# Antibody Fv variants against a bacterial zinc-binding protein

The starting design was an antibody Fv that could not be placed with any confidence on its target, a bacterial zinc-binding protein. All structures and binding changes described here were computed, not measured.

Target sequence: MMEDNKENVCSAAPTLIFACSGAADVGAIADRAARKLTADGAGKMYCLAGIGGRVPGILKTTEEAEKILAIDGCPLDCTKLSLEEAGFTEFEHIKVTDLDLEKGKSPATDENIATVVQAMLLKLSD

Starting design: VH: QVQLVQSGAEVKKPGSSVKVSCKASGGTFSRITIHWVRQAPGQGLEWIGRIIISLDKTNYNQKFKGRATITADKSTSTAYMELSSLRSEDTAVYYCARGRKNSTGRLAYWGQGTLVTVSS VL: QIQLTQSPSSLSASVGDRVTITCSASSSIRFVYWYQQKPGKAPKAWIYYTSFLVSGVPSRFSGSGSGTDYTLTISSLQPEDFATYYCQQTHRGITTFGGGTKVEIK

Backbone model:
Amino acid sequence: MMEDNKENVCSAAPTLIFACSGAADVGAIADRAARKLTADGAGKMYCLAGIGGRVPGILKTTEEAEKILAIDGCPLDCTKLSLEEAGFTEFEHIKVTDLDLEKGKSPATDENIATVVQAMLLKLSD
Amino acid sequence: QVQLVQSGAEVKKPGSSVKVSCKASGGTFSRITIHWVRQAPGQGLEWIGRIIISLDKTNYNQKFKGRATITADKSTSTAYMELSSLRSEDTAVYYCARGRKNSTGRLAYWGQGTLVTVSS
Amino acid sequence: QIQLTQSPSSLSASVGDRVTITCSASSSIRFVYWYQQKPGKAPKAWIYYTSFLVSGVPSRFSGSGSGTDYTLTISSLQPEDFATYYCQQTHRGITTFGGGTKVEIK
């Protein structure tokens, strides 16, 4: 139903948030930061697995997004690479490990999650 | 407004090379993907390759690997496709095309085409 | 590289006819794109992700399919629909086009 130029949708195009689903602590922080951003109304967390699986409805919504935010836990950049392999190259990107949070030494506490949320909110204000 | 403007028609001899340019405007050049597609007279569309400009990453149709080179110059917002060792079968209209800002797979915008004629 | 085979390669039809064009992939894919091309013109994006119409494409066009078999359907052919239609897929950064289906006036 949703198409490039369809004008009948009453809402603004969404800001979509993708986070890595990694098993490591920094991956958990990325995931929970995306959920916190969604709960706070900054955007809507979307399904990275649907990007990987090339699910047409998810791809369509992602193509139409006003802004795409990508949160990776570590330098493996699974979120970034998943988006790029599916054809999406225009997004804001943060790595948890770039915010003085070390893999294996950074539990998913409220404080650590808040650090990532604040960093992403700064990207949104740009 | 998105616009792709290609270089003019060329006549080339077999064995030579051609380099076609594609100047992009409207949007952020560093964040797009440029595709090259050709169409021989009376025939269908044939994909040559693409460049994801932000990554400087290229992919080529296996048929053209070793002969085609796709590059981009961010300072002039121009992509290039060079085809070497030309033969008469390479006579075609060469198009550049790009996706929408958040997509690299769909060819939403097309240049006007560049006729390359290979003859002795 | 995944090959796309379109059929028929050409067809003749009258205004008002229902037209169906098929696109068959050599192995399973997730979706196709469709393009319309008129003589002397660059192709235009027409349908994306199998079934979504590009803005401005009339609702008489539809797309469907999954796996290896995809279709473009025109429910009631209009004079402006006489053109060549191409399907396209992309897999691991490699794009292929079908051979095209020319829709001609009868």

H: and L: mark the binder's heavy and light chains, each numbered sequentially, and residues without a prefix belong to the target. Each candidate was made from the incumbent, the best design so far, and compared with it.

## 1. L:S55Q

The swap evaluated was L:S55Q, and the candidate was predicted to bind as tightly as the incumbent. A longer amide replaced a small hydroxyl side chain in CDR-L2. Neither version had a reliable pose from which to read contacts, and L:Ser55 stayed.

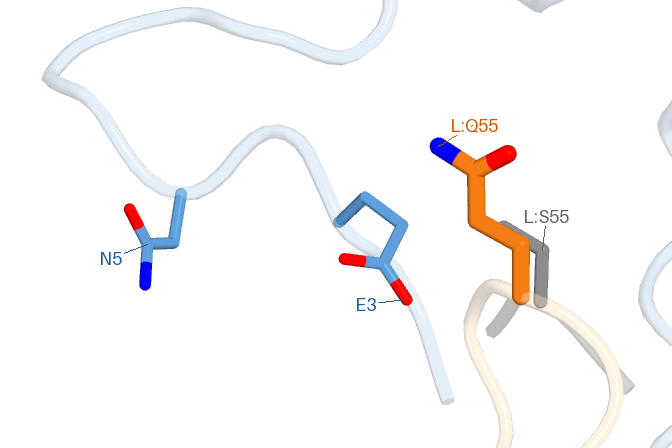
L:S55Q with target Glu3 and Asn5, showing the old side chain in gray, the new one in orange and target residues in blue. Throughout, dashed lines are the polar contacts of just the one model drawn; the text goes by what most predictions agree on, which may be fewer bonds.

## 2. L:Y49W

Predicted affinity after L:Y49W was reduced. Tryptophan enlarged this CDR-L2 aromatic and removed its hydroxyl. The Fv's placement was uncertain before and after, so the loss could not be traced to a contact.

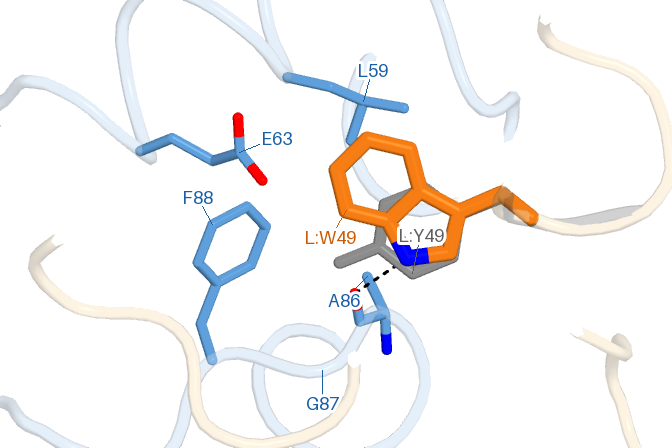
L:Y49W with target Leu59, Glu63 and Phe88, the old binder laid onto the new pose.

## 3. L:F52K

The binder with L:F52K was expected to bind less avidly than the incumbent. A flexible, positively charged side chain replaced a hydrophobic ring in CDR-L2. The ring may have offered useful packing surface, but there was no trustworthy pose to show it.

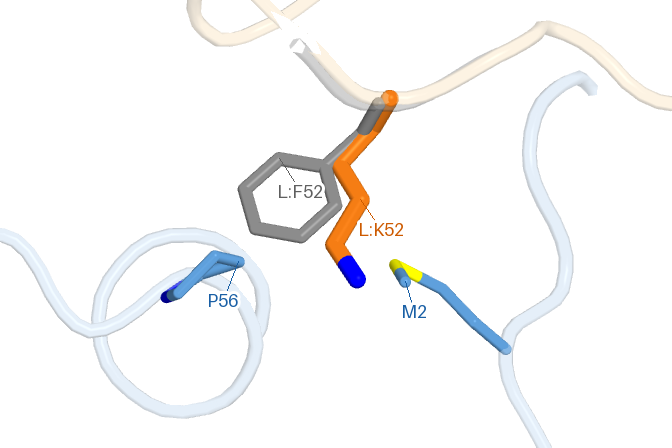
L:F52K with target Met2 and Pro56, the old binder laid onto the new pose.

## 4. L:Y49M

For L:Y49M, computed binding was lower. The pose remained unresolved. Since both a flexible methionine and a bulkier tryptophan had fallen short, hydrophobicity alone seemed insufficient to replace L:Tyr49.

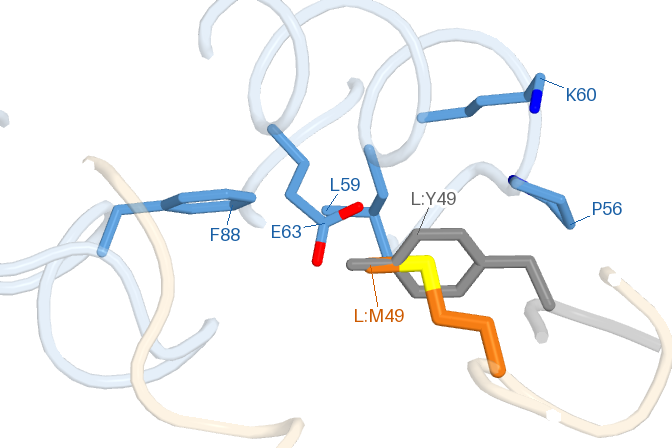
L:Y49M with target Pro56, Leu59, Lys60 and Glu63.

## 5. L:Y48N

Relative to the incumbent, L:Y48N weakened the modelled association. The framework tyrosine just before CDR-L2 became a small polar amide. Lost aromatic surface was a possible cause, though neither version was placed well enough to tell.

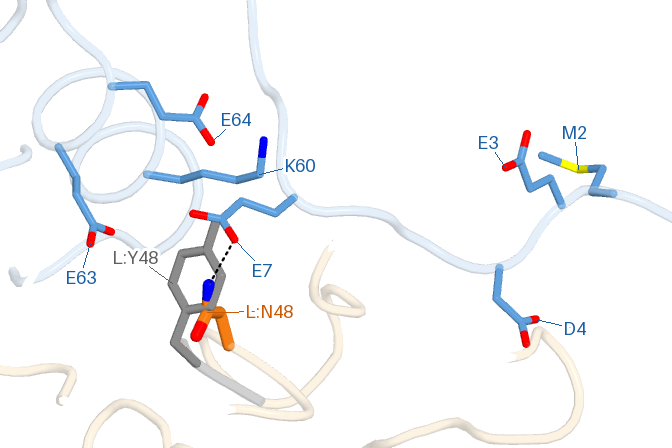
L:Y48N with target Lys60, Glu63 and Glu64.

## 6. L:Y48R

Here L:Y48R lowered predicted binding. Again no dependable pose emerged. Long, charged arginine had failed to replace L:Tyr48 just as short, neutral asparagine had, which suggested a preference for the ring.

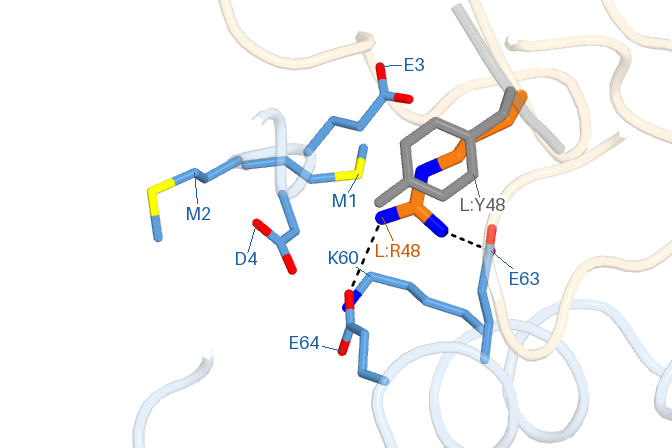
L:Y48R with target Asp4, Lys60, Glu63 and Glu64.

## 7. L:S51I

With L:S51I under evaluation, the result was a tighter predicted binder than the incumbent. The previously unplaced Fv now had a defined pose, in which L:Ile51 of CDR-L2 grazed Pro56 on a target helix. A branched hydrocarbon suits proline's nonpolar ring better than serine does, although so light a contact hardly explained the whole change. This candidate became the incumbent.

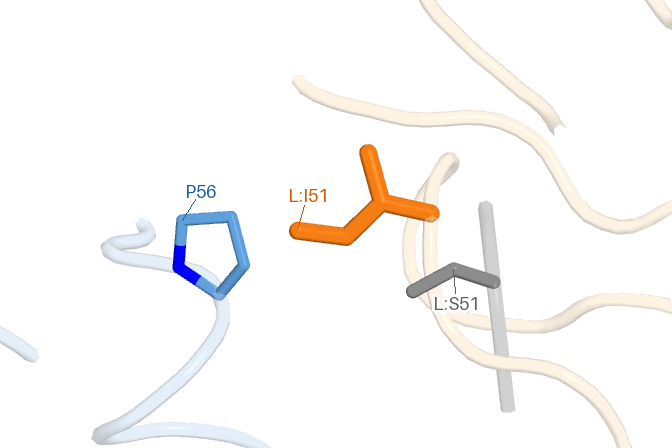
L:S51I with target Pro56.

## 8. H:N102P

Modelled affinity after H:N102P was sharply reduced. In CDR-H3, H:Asn102 had hydrogen-bonded to the backbone of Glu63 and Ala65 and rested against Glu63 and Ile68. With proline, the Fv no longer had a reliable placement. Proline cannot donate hydrogen bonds and restricts the backbone, so it probably removed an anchor and may have bent the loop.

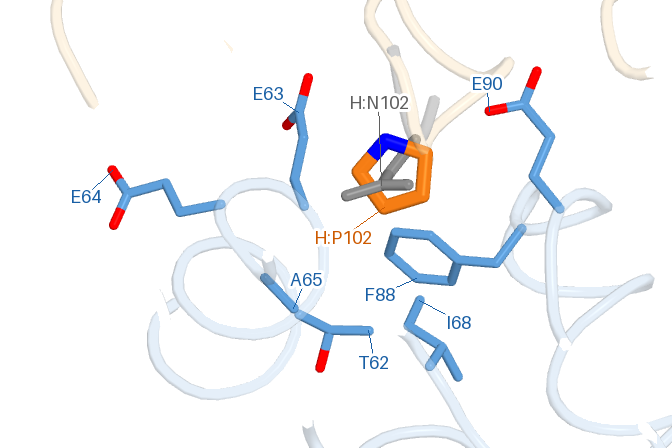
H:N102P with target Thr62, Glu63, Ala65 and Ile68.

## 9. L:Y49I

The candidate carrying L:Y49I was expected to bind far less avidly than the incumbent. L:Tyr49 had lain against the helical residues Pro56, Leu59, Lys60 and Glu63, whereas isoleucine left the pose uncertain. Together with the tryptophan and methionine results, this suggested that the helix face suited tyrosine's particular size and flat shape.

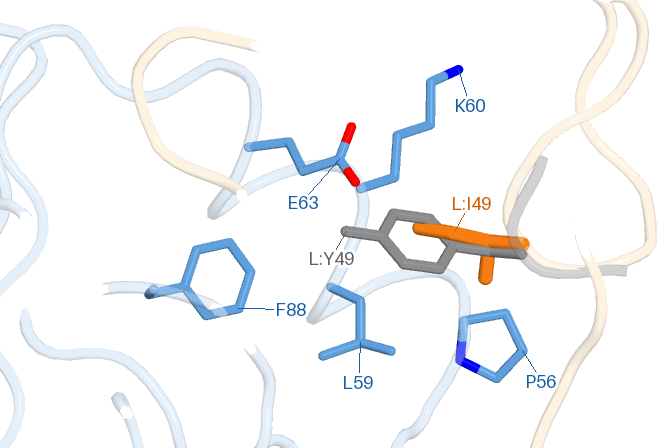
L:Y49I with target Pro56, Leu59, Lys60 and Glu63.

## 10. H:R106M

For H:R106M, predicted binding was lower. H:Arg106 in CDR-H3 had formed a salt bridge with Glu63, which neutral methionine only brushed. H:Arg100 picked up a salt bridge to the same glutamate, while H:Thr104 lost its packing against Thr89. The substitute bridge apparently did not cover the losses.

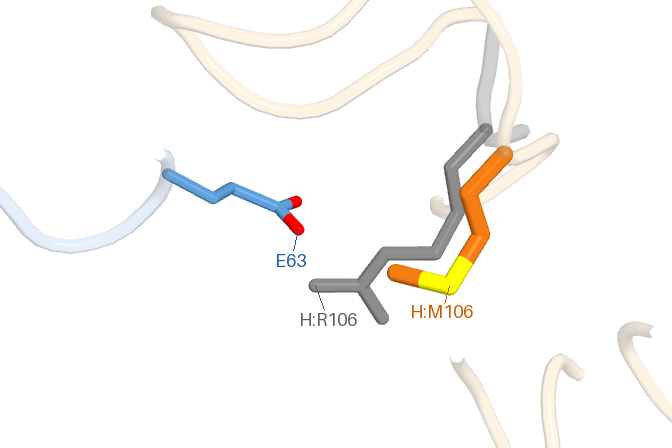
H:R106M with target Glu63.

## 11. H:S103I

Compared with the incumbent, H:S103I greatly weakened the computed association. H:Ser103 in CDR-H3 had sat against Glu63, and the isoleucine version could not be positioned with confidence. A bulky nonpolar branch plausibly crowded the loop where it met this charged residue.

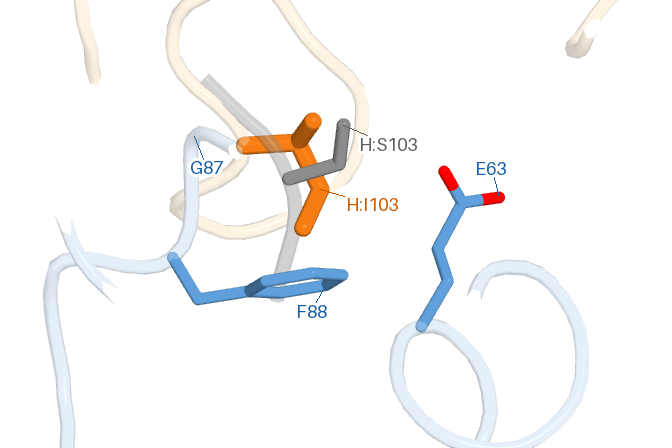
H:S103I with target Glu63, Gly87 and Phe88.

## 12. H:L55K

Here H:L55K raised predicted binding. In CDR-H2, leucine had scarcely reached Thr89 in a target loop, while lysine packed against it. Elsewhere, H:Lys101 gained a hydrogen bond to the backbone of Glu66. Lysine's longer reach may have helped, and its charge may have suited this acidic site, though it formed no salt bridge. The swap joined L:S51I in the incumbent.

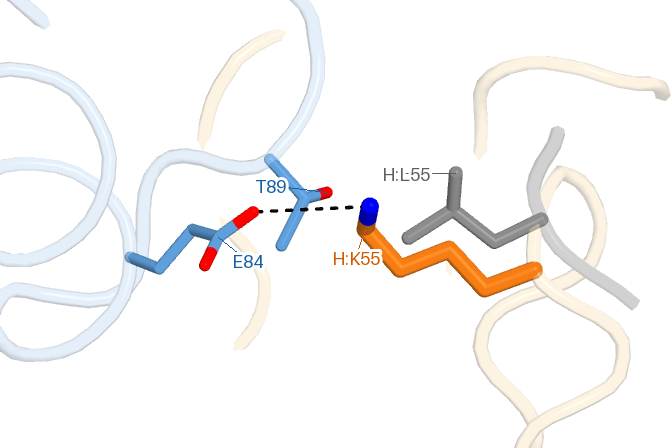
H:L55K with target Glu84 and Thr89.

## 13. L:Y49M

L:Y49M was evaluated again in this new background, and it gave a far looser predicted binder than the incumbent. Tyrosine had packed against Leu59, Lys60 and Glu63, and with methionine the defined pose was lost. The penalty exceeded that in candidate 4, perhaps because there was now an organized interface to disrupt.

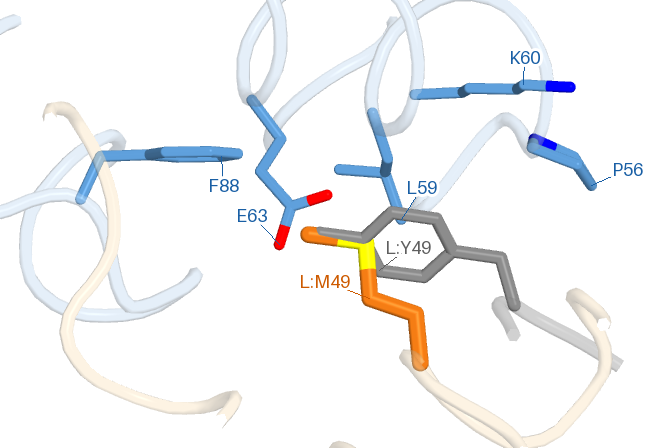
L:Y49M with target Leu59, Lys60, Glu63 and Phe88.

## 14. H:K101S

Computed affinity after H:K101S fell steeply. H:Lys101 in CDR-H3 had held Glu66, a target loop residue, through a salt bridge, packing and a hydrogen bond to its backbone. The serine version had no convincing pose, probably because serine lacked both the reach and the charge for that hold.

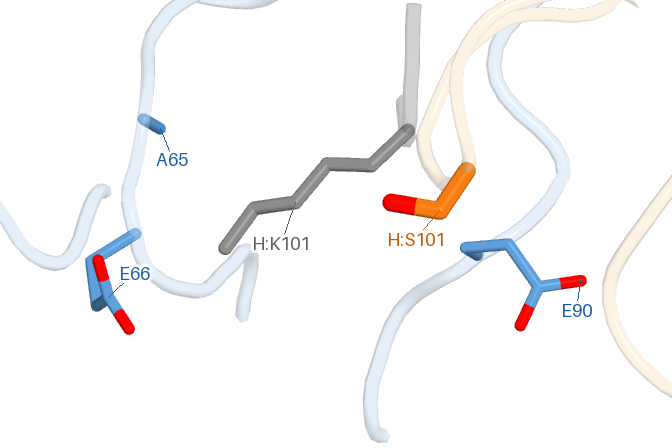
H:K101S with target Ala65, Glu66 and Glu90.

## 15. L:R30G

The binder with L:R30G was expected to bind more avidly than the incumbent. In CDR-L1, L:Arg30 had hydrogen-bonded to the backbone of Gly53 and leaned on Arg54, which glycine only skimmed. H:Arg100 gained a salt bridge with Glu63, and H:Ile52 lost its packing against Thr89. Removing a positive charge beside Arg54 may have eased repulsion and let the Fv settle differently, outweighing the lost contacts. The swap was kept.

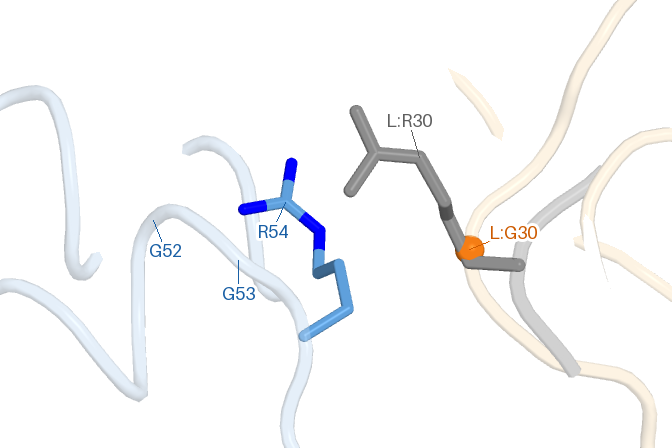
L:R30G with target Gly52, Gly53 and Arg54.

## The best design

Candidate 15, carrying L:S51I + H:L55K + L:R30G, was the best overall. It was predicted to bind far better than the starting design, and its interface was modelled with confidence.

Final design: VH: QVQLVQSGAEVKKPGSSVKVSCKASGGTFSRITIHWVRQAPGQGLEWIGRIIISKDKTNYNQKFKGRATITADKSTSTAYMELSSLRSEDTAVYYCARGRKNSTGRLAYWGQGTLVTVSS VL: QIQLTQSPSSLSASVGDRVTITCSASSSIGFVYWYQQKPGKAPKAWIYYTIFLVSGVPSRFSGSGSGTDYTLTISSLQPEDFATYYCQQTHRGITTFGGGTKVEIK

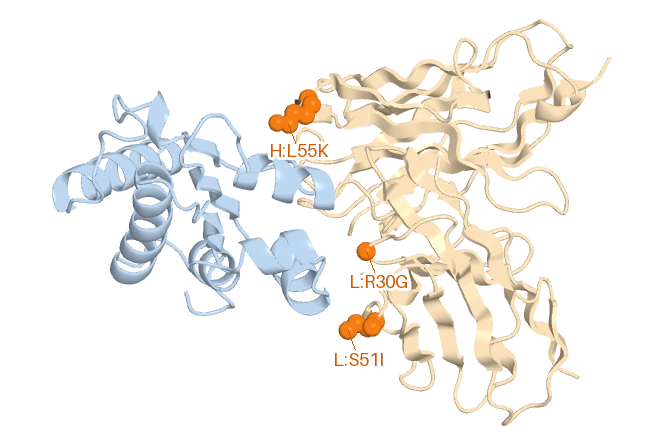
The whole final complex, with the target in pale blue, the binder in pale orange and side chains that differ from the start as orange spheres.

## What this target wants from a binder

The predictions favored a basic, polar CDR-H3 facing the target's glutamates. H:Arg100 and H:Arg106 formed salt bridges with Glu63, and H:Lys101 did so with Glu66. The amide of H:Asn102 bonded to the backbone of Thr62, Glu63 and Ala65, while small H:Ser103 fitted against Glu63. At the neighbouring target loop, H:Thr104 bonded to the Gly87 backbone and packed against Thr89, and H:Ser54 bonded to Glu90. The roles of H:Arg100, H:Thr104 and H:Ser54 rested on modelled contacts alone, since none was swapped.

On the light chain, the predictions favored aromatic and nonpolar side chains along the target helix. L:Tyr49 covered Leu59, Lys60 and Glu63, L:Tyr48 met Lys60, and L:Phe52 lay over Pro56, Gly57 and Lys60. L:Ile51 added packing at Pro56, as did L:Phe31 at Arg54 and Leu59. H:Lys55 and L:Gly30 were also preferred, although neither was among the main final contacts.

The predictions argued against replacing L:Tyr48, L:Tyr49 or L:Phe52, removing the charge of H:Lys101 or H:Arg106, putting proline at H:Asn102 or a bulky hydrophobe at H:Ser103, and keeping a binder arginine beside the target's Arg54.